# A nanobody against Fusobacterium ferrous iron transport protein A

A phenylalanine in a short helix near the target's N terminus is the landmark of this site. The target is ferrous iron transport protein A from Fusobacterium, and the starting nanobody (VHH) surrounds that ring with CDR1, CDR3 and framework side chains. Every structure here, and every gain, loss or tie, is a computed estimate rather than a measurement.

Target sequence: MVIPLAFAEENKILKIIEITDKCKNKKALLEKGFCSGKEIILKNSSCGNFIVDINGCQYILGFSYAKNILVE

Starting nanobody: QVQLQESGGGLVQAGGSLRLSCTYSGQVLRIEDGGWFRQAPGKERETVATILDVGGRIQYADAVKGRFTISRDNAKDTVYLEMNSLKPEDTAVYYCASLPRLRNGGWSLNWGQGTQVTVSS

Modelled complex:
């Protein structure tokens, strides 16, 4: 079942399935390694800030990114 | 400030039907993404159904396909889950989540408190 990262449970290993075409700056995410098949963990979400872990690196994503990164 | 109210749960016999509602109040322009999730005692939360803004992409868990229908009604700022042909294994606390578009141009993430659905055999 594919869901937006914004709906994901914290501290679960998820797989990126798709970054939608509505995602602004999609190219920048791809350059940072946010690509299909990659594992991602939602570490924390609070007040529109989504802290994620990819390959041991942490990033802070806003709603626009968290809505448009689809995971399972 | 955006608030979310879940309703529609309850006790029903197997084979019965329920409609869950997830209604938003506040500065909502429209609901873009929505989802229904459930958690039975002693089990992990699972995704039941999602409806996404891109052309109404709709997905269902295999266990509920053909029995459940997710929908949204932006005139009422509401996401629905219509549950038909209910089975005892559908017994769980059901949660809604959504990403409404706000009038100020942003989004908000809202989760319901959960509504109990109990299906007796």
């Amino acid at each position: 079942m594919v869901i937006p990262l914004a709906f994901a449970e914290e501290n679960k290993i998820l797989k990126i399935i798709e970054i939608t075409d509505k995602c602004k700056n999609k190219k920048a995410l791809l350059e940072k390694g946010f690509c299909s098949g990659k594992e991602i963990i939602l570490k924390n979400s609070s007040c529109g800030n989504f802290i994620v872990d990819i390959n041991g690196c942490q990033y802070i994503l806003g709603f626009s990114y968290a809505k448009n990164i689809l995971v399972e | 400030q955006v608030q979310l109210q879940e309703s529609g749960g309850g006790l029903v016999q197997a084979g019965g039907s329920l409609r869950l509602s997830c209604t938003y109040s506040g500065q909502v322009l429209r609901i873009e993404d929505g989802g229904w999730f459930r958690q039975a005692p002693g089990k992990e939360r699972e995704t039941v159904a999602t409806i996404l803004d891109v052309g109404g992409r709709i997905q269902y868990a295999d266990a509920v396909k053909g029995r459940f229908t997710i929908s949204r009604d932006n005139a009422k700022d509401t996401v629905y889950l219509e549950m038909n042909s209910l089975k005892p294994e559908d017994t769980a606390v059901y949660y809604c989540a959504s990403l409404p578009r706000l009038r100020n141009g942003g989004w908000s993430l809202n989760w319901g408190q959960g509504t109990q659905v109990t299906v007796s055999s």

Numbering is sequential along each chain, not an antibody scheme. Each round modifies the running best, initially the starting nanobody.

## CDR2 and the contacts along the helices

Round 1 is Val54Asp + Arg57Thr in CDR2. Val54 rests against target Lys22, and Arg57 forms a salt bridge with target Glu18. The predicted binding outcome, compared with the running best, is a large loss. The variant cannot be placed reliably on the target. Removing a positive charge and adding a negative one near Glu18 could be unfavorable, though neither substitution is tested alone.

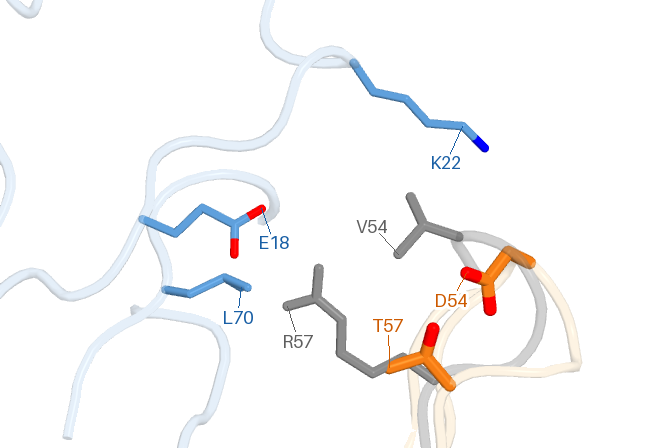
Val54Asp + Arg57Thr laid onto the earlier pose near target Glu18, Lys22 and Leu70, with old side chains gray, new ones orange and target residues blue. Here and below, any dashes link polar atoms that lie close in one sampled model; only those that persist from model to model count as bonds in the text.

Round 2 is Gly56Asn + Trp107Tyr. Gly56 in CDR2 has no steady target contact, while Trp107 in CDR3 lies against target Phe63, Ser64 and Lys67. In the model, the pair seems to favor complex formation and becomes the running best. Tyr107 keeps Phe63 and Lys67 but drops Ser64, and Asn56 makes no lasting contact. An aromatic ring still covers the patch, but the contacts do not explain the gain.

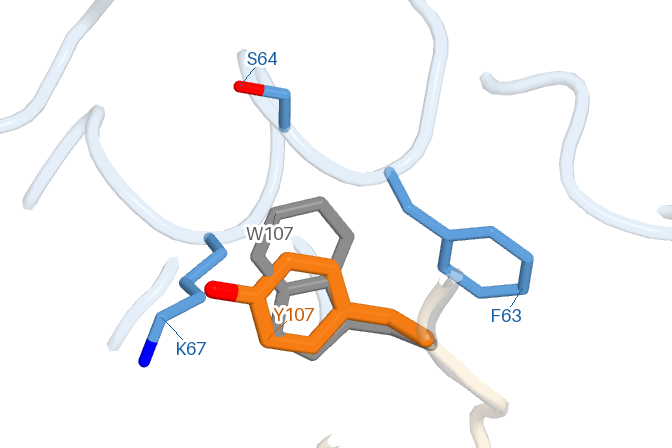
Trp107Tyr beside target Phe63, Ser64 and Lys67.

Round 3 is Leu99Phe + Ser108Lys in CDR3. Leu99 nestles among target Ala6, Phe7, Phe63 and Lys67, and Ser108 grazes Phe63. The variant is expected to lose much of its affinity. No dependable binding mode emerges. The ring may fit leucine's space poorly, or the added charge may be unwelcome on a face bearing target Lys67.

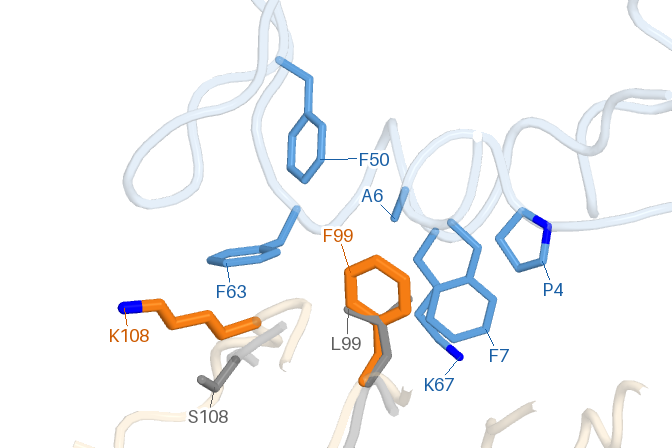
Leu99Phe + Ser108Lys laid onto the earlier pose near target Pro4, Ala6, Phe7, Phe50, Phe63 and Lys67.

Round 4 is Asp33Pro + Tyr107Leu. Asp33 in CDR1 touches target Phe7 and forms a salt bridge with Lys67, while Tyr107 covers Phe63 and Lys67. Following these substitutions, the complex is predicted to be far less stable. Its geometry is uncertain. Proline removes a charge and constrains the backbone, and leucine lacks a flat aromatic face, so either could be responsible.

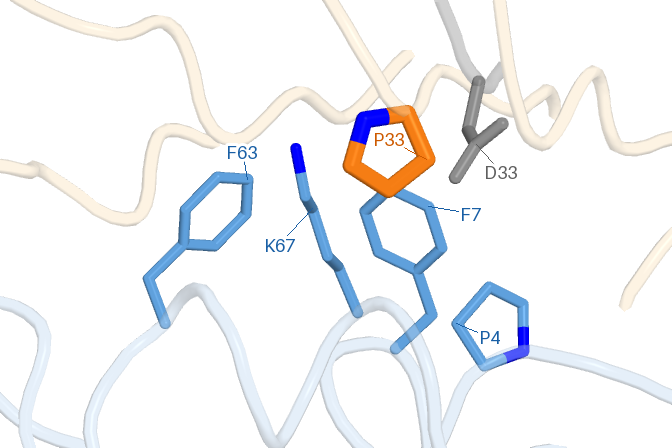
Asp33Pro near target Pro4, Phe7, Phe63 and Lys67.

Round 5 is Gln59Tyr + Ala97Trp. Gln59 in CDR2 contacts target Met1 and Val2 and hydrogen-bonds to the Val2 backbone. Ala97 in CDR3 sits against target Phe7. Carrying both, the binder forms a much weaker modelled interaction. No trustworthy arrangement is found. Tryptophan probably overfills a space suited to a methyl group, and tyrosine may not reproduce glutamine's hydrogen bond.

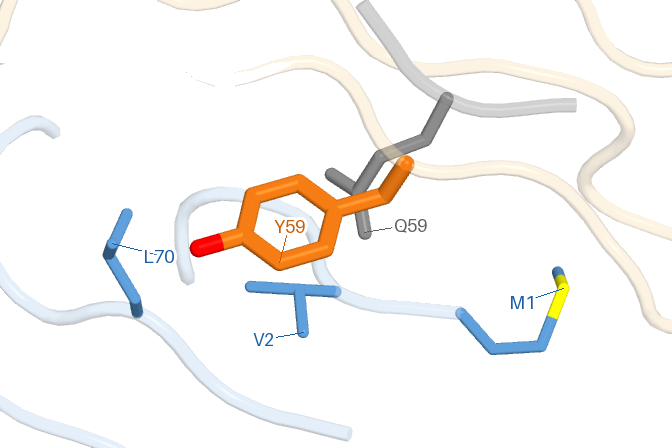
Gln59Tyr near target Met1, Val2 and Leu70.

Round 6 is Asp33Gly + Asp53Gly. Asp33 touches target Phe7 and pairs with Lys67, while Asp53 in CDR2 pairs with target Lys22. The computed result is a large loss against the running best. The nanobody's position is unresolved. Glycine cannot form these salt bridges and makes loops more flexible, both plausible costs.

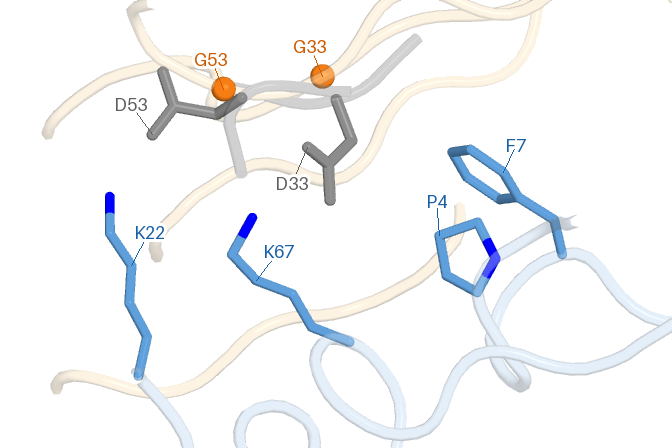
Asp33Gly + Asp53Gly laid onto the earlier pose near target Pro4, Phe7, Lys22 and Lys67.

## The target's N-terminal segment

Round 7 is Thr50Leu + Ser98Phe. Thr50 in CDR2 brushes target Met1, Val2 and Ile3, and Ser98 in CDR3 skims Phe7. Relative to the running best, the pair is predicted to disfavor complex formation. Leu50 makes firmer contact with Met1 and Ile3, while Phe98 remains peripheral to Phe7. The added contact evidently does not offset some other cost, perhaps that of accommodating larger side chains.

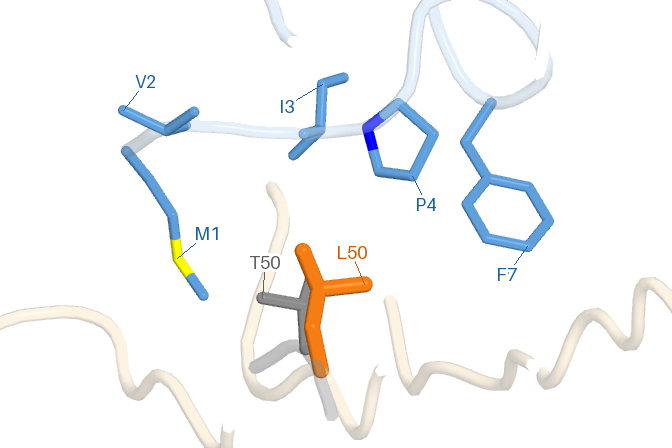
Thr50Leu near target Met1, Val2, Ile3, Pro4 and Phe7.

Round 8 is Thr50Val alone, at the same position bordering target Met1, Val2 and Ile3. The variant is expected to gain affinity and becomes the running best. Val50 touches those residues just as lightly. Valine keeps threonine's size and branching but replaces its hydroxyl with a methyl, which likely suits these nonpolar neighbors without adding leucine's bulk.

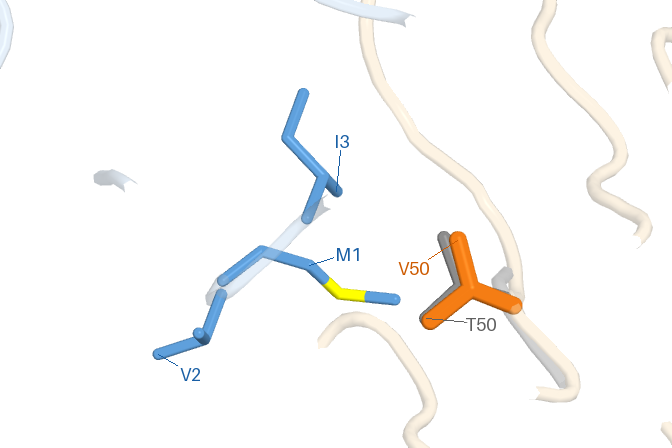
Thr50Val beside target Met1, Val2 and Ile3.

## Around target Phe7, Phe63 and Lys67

Round 9 is Glu32Asp + Gly35Arg in CDR1. Glu32 forms a salt bridge with target Lys67, and Gly35 lies at the edge of Phe7. With these substitutions, the modelled complex is far less stable. Asp32 keeps the salt bridge and lies against Lys67, Arg35 presses on Phe7, and binder Leu99 reaches target Pro4. However, framework Phe37 and Trp111 lose Phe7, and binder Leu109 loses target Phe50. Arginine plausibly wedges into the hydrophobic core and displaces better partners.

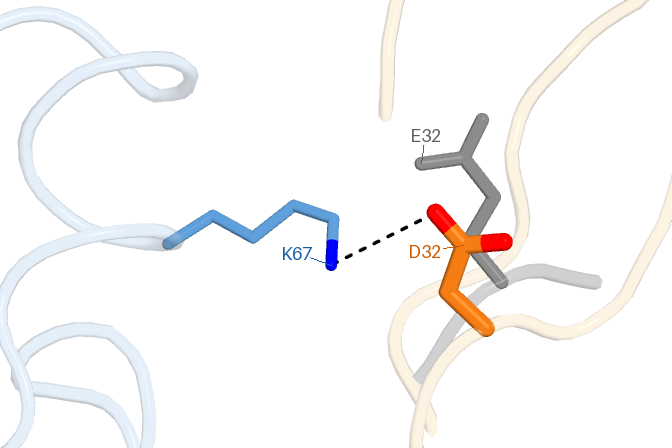
Glu32Asp beside target Lys67.

Round 10 is Gln59Ile + Leu99Thr. Gln59 contacts target Met1 and Val2, including the backbone hydrogen bond, and Leu99 now touches Phe7, Phe63 and Lys67. The predicted interaction is much weaker than that of the running best. Ile59 retains only Met1, while Thr99 keeps both phenylalanines but loses Lys67. The missing hydrogen bond and the shorter, more polar side chain at 99 could each contribute.

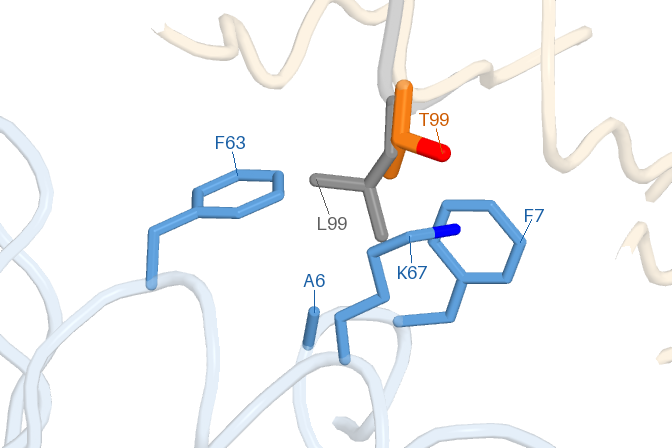
Leu99Thr near target Ala6, Phe7, Phe63 and Lys67.

Round 11 is Leu99Gln + Tyr107Ser. Both original residues touch target Phe63 and Lys67, and Leu99 also reaches Phe7. The binding outcome is computed as a large loss. The complex has no well-defined geometry. Making both positions polar probably strips the hydrophobic cover from Phe63 and the aliphatic stem of Lys67.

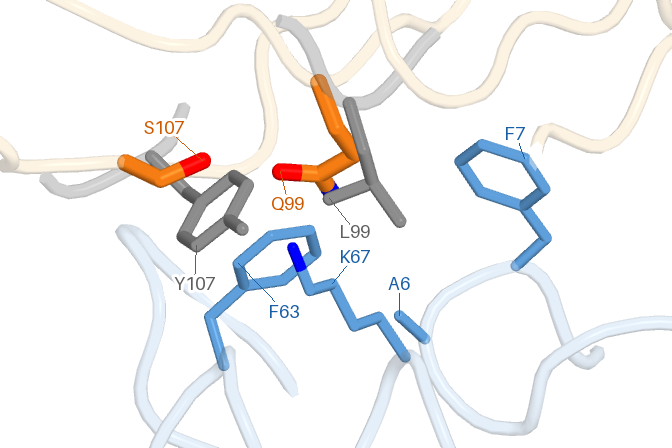
Leu99Gln + Tyr107Ser near target Ala6, Phe7, Phe63 and Lys67.

Round 12 is Ser98Arg + Leu109Ile. Ser98 skims target Phe7, while Leu109 in CDR3 sits among Phe7, Phe50 and Phe63. The modelling suggests that this pair strongly disfavors complex formation. No reliable placement results. Arginine brings bulk and charge near the core, and isoleucine branches closer to the backbone than leucine, so either may disturb the fit.

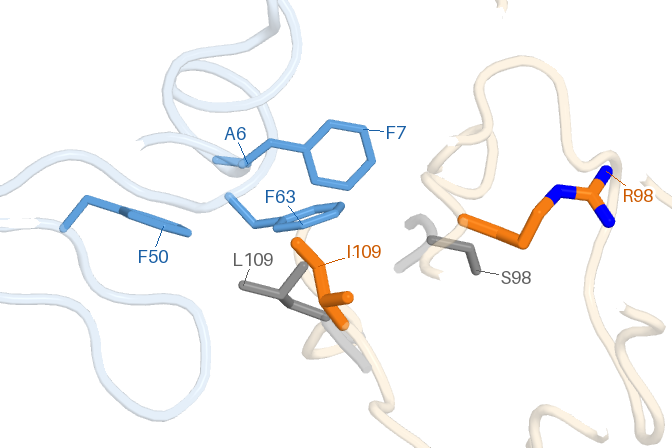
Ser98Arg + Leu109Ile near target Ala6, Phe7, Phe50 and Phe63.

Round 13 is Ser98Tyr alone, replacing the serine at the margin of target Phe7. A large drop in affinity is predicted. Tyr98 still only grazes Phe7, and binder Leu109 gains target Ala6. These contacts do not explain the drop. Position 98 may instead shape the base of CDR3, which would fit the predicted losses in the pairs carrying phenylalanine or arginine there.

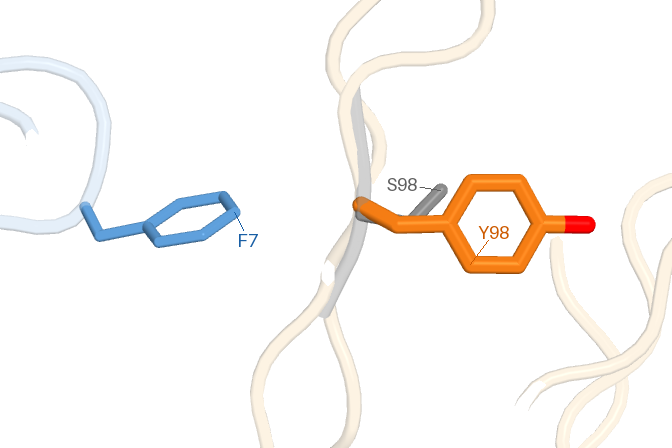
Ser98Tyr near target Phe7.

Round 14 is Ser98Asn + Leu109Val. Ser98 borders target Phe7, and Leu109 touches Phe7, Phe50 and Phe63. The resulting complex is computed to be less stable. Asn98 stays marginal, Val109 loses Phe50, and binder Leu99 picks up target Pro4. Valine seems too short to span the aromatic cluster, although asparagine may share the blame.

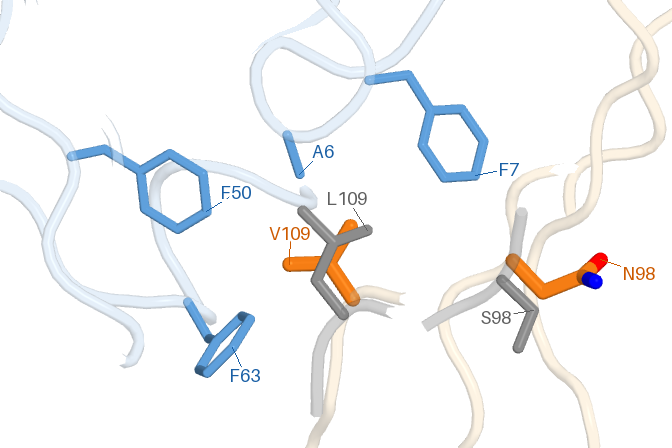
Ser98Asn + Leu109Val near target Ala6, Phe7, Phe50 and Phe63.

Round 15 is Gly34Ser in CDR1, where the glycine lightly touches target Phe7. The binder's predicted interaction roughly matches that of the running best, which stays in place. Ser34 is equally peripheral, and binder Asp33 gains target Pro4. There appears to be room for a small side chain, with no clear benefit.

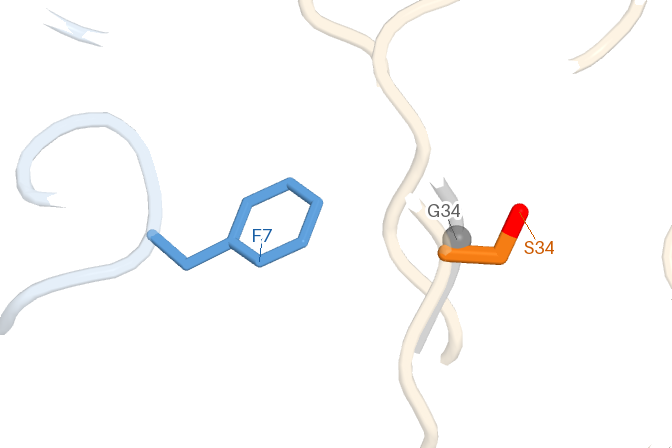
Gly34Ser near target Phe7.

Round 16 is Pro100Leu + Tyr107Trp in CDR3. Pro100 has no steady target contact, and Tyr107 lies against target Phe63 and Lys67. The predicted outcome is a gain, making this the running best. Trp107 contacts Phe63 and Ser64, Leu100 makes no lasting contact, and binder Leu99 loses target Phe7. Replacing proline may let the loop settle differently. Since opposite swaps at 107 each accompany a predicted gain, neither ring can be declared superior.

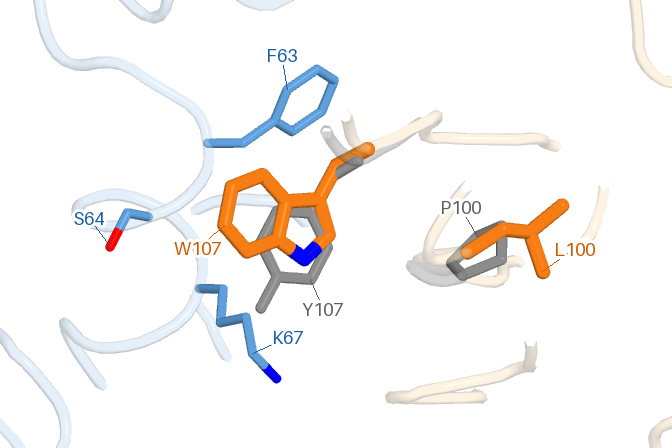
Pro100Leu + Tyr107Trp near target Phe63, Ser64 and Lys67.

## The whole interface

The overall best is the round 16 design, carrying Thr50Val + Gly56Asn + Pro100Leu, with Trp107 restored. It is predicted to bind far better than the start, and its interface is modelled with confidence.

Final nanobody: QVQLQESGGGLVQAGGSLRLSCTYSGQVLRIEDGGWFRQAPGKERETVAVILDVGNRIQYADAVKGRFTISRDNAKDTVYLEMNSLKPEDTAVYYCASLLRLRNGGWSLNWGQGTQVTVSS

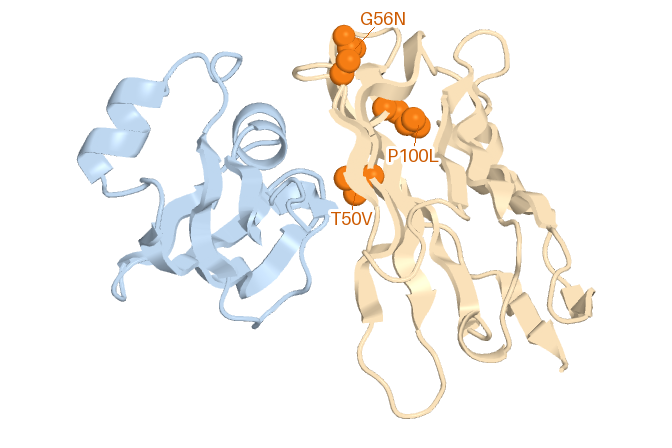
The final complex, with the target pale blue, the binder pale orange and side chains that differ from the start as orange spheres.

The predictions favor keeping the enclosure around target Phe7: binder Phe37, Trp111, Leu109, Asp33 and the small Ala97, with Arg45 hydrogen-bonding to the Phe7 backbone. Target Phe63 appears to want leucines at binder positions 99 and 109 and an aromatic ring at 107, with Leu109 also reaching target Phe50. Along the target's N terminus, the models favor a compact nonpolar Val50 and retaining Gln59 for its hydrogen bond to Val2.

Around this core, the best model pairs binder Glu32 and Asp33 with target Lys67, Glu44 with Lys12, and Arg57 with Glu18. The starting bridge from binder Asp53 to target Lys22 is absent, so it seems dispensable. Asn56 and Leu100 accompany predicted gains without steady target contacts, and their individual contributions remain unknown.

The predictions argue against bulk at binder positions 35, 97 and 98, polar replacements at 99, and removing the charges facing target Lys67 and Glu18. Most of those warnings come from paired substitutions and are tentative. Only Ser98Tyr isolates a predicted loss, and only Thr50Val a predicted gain.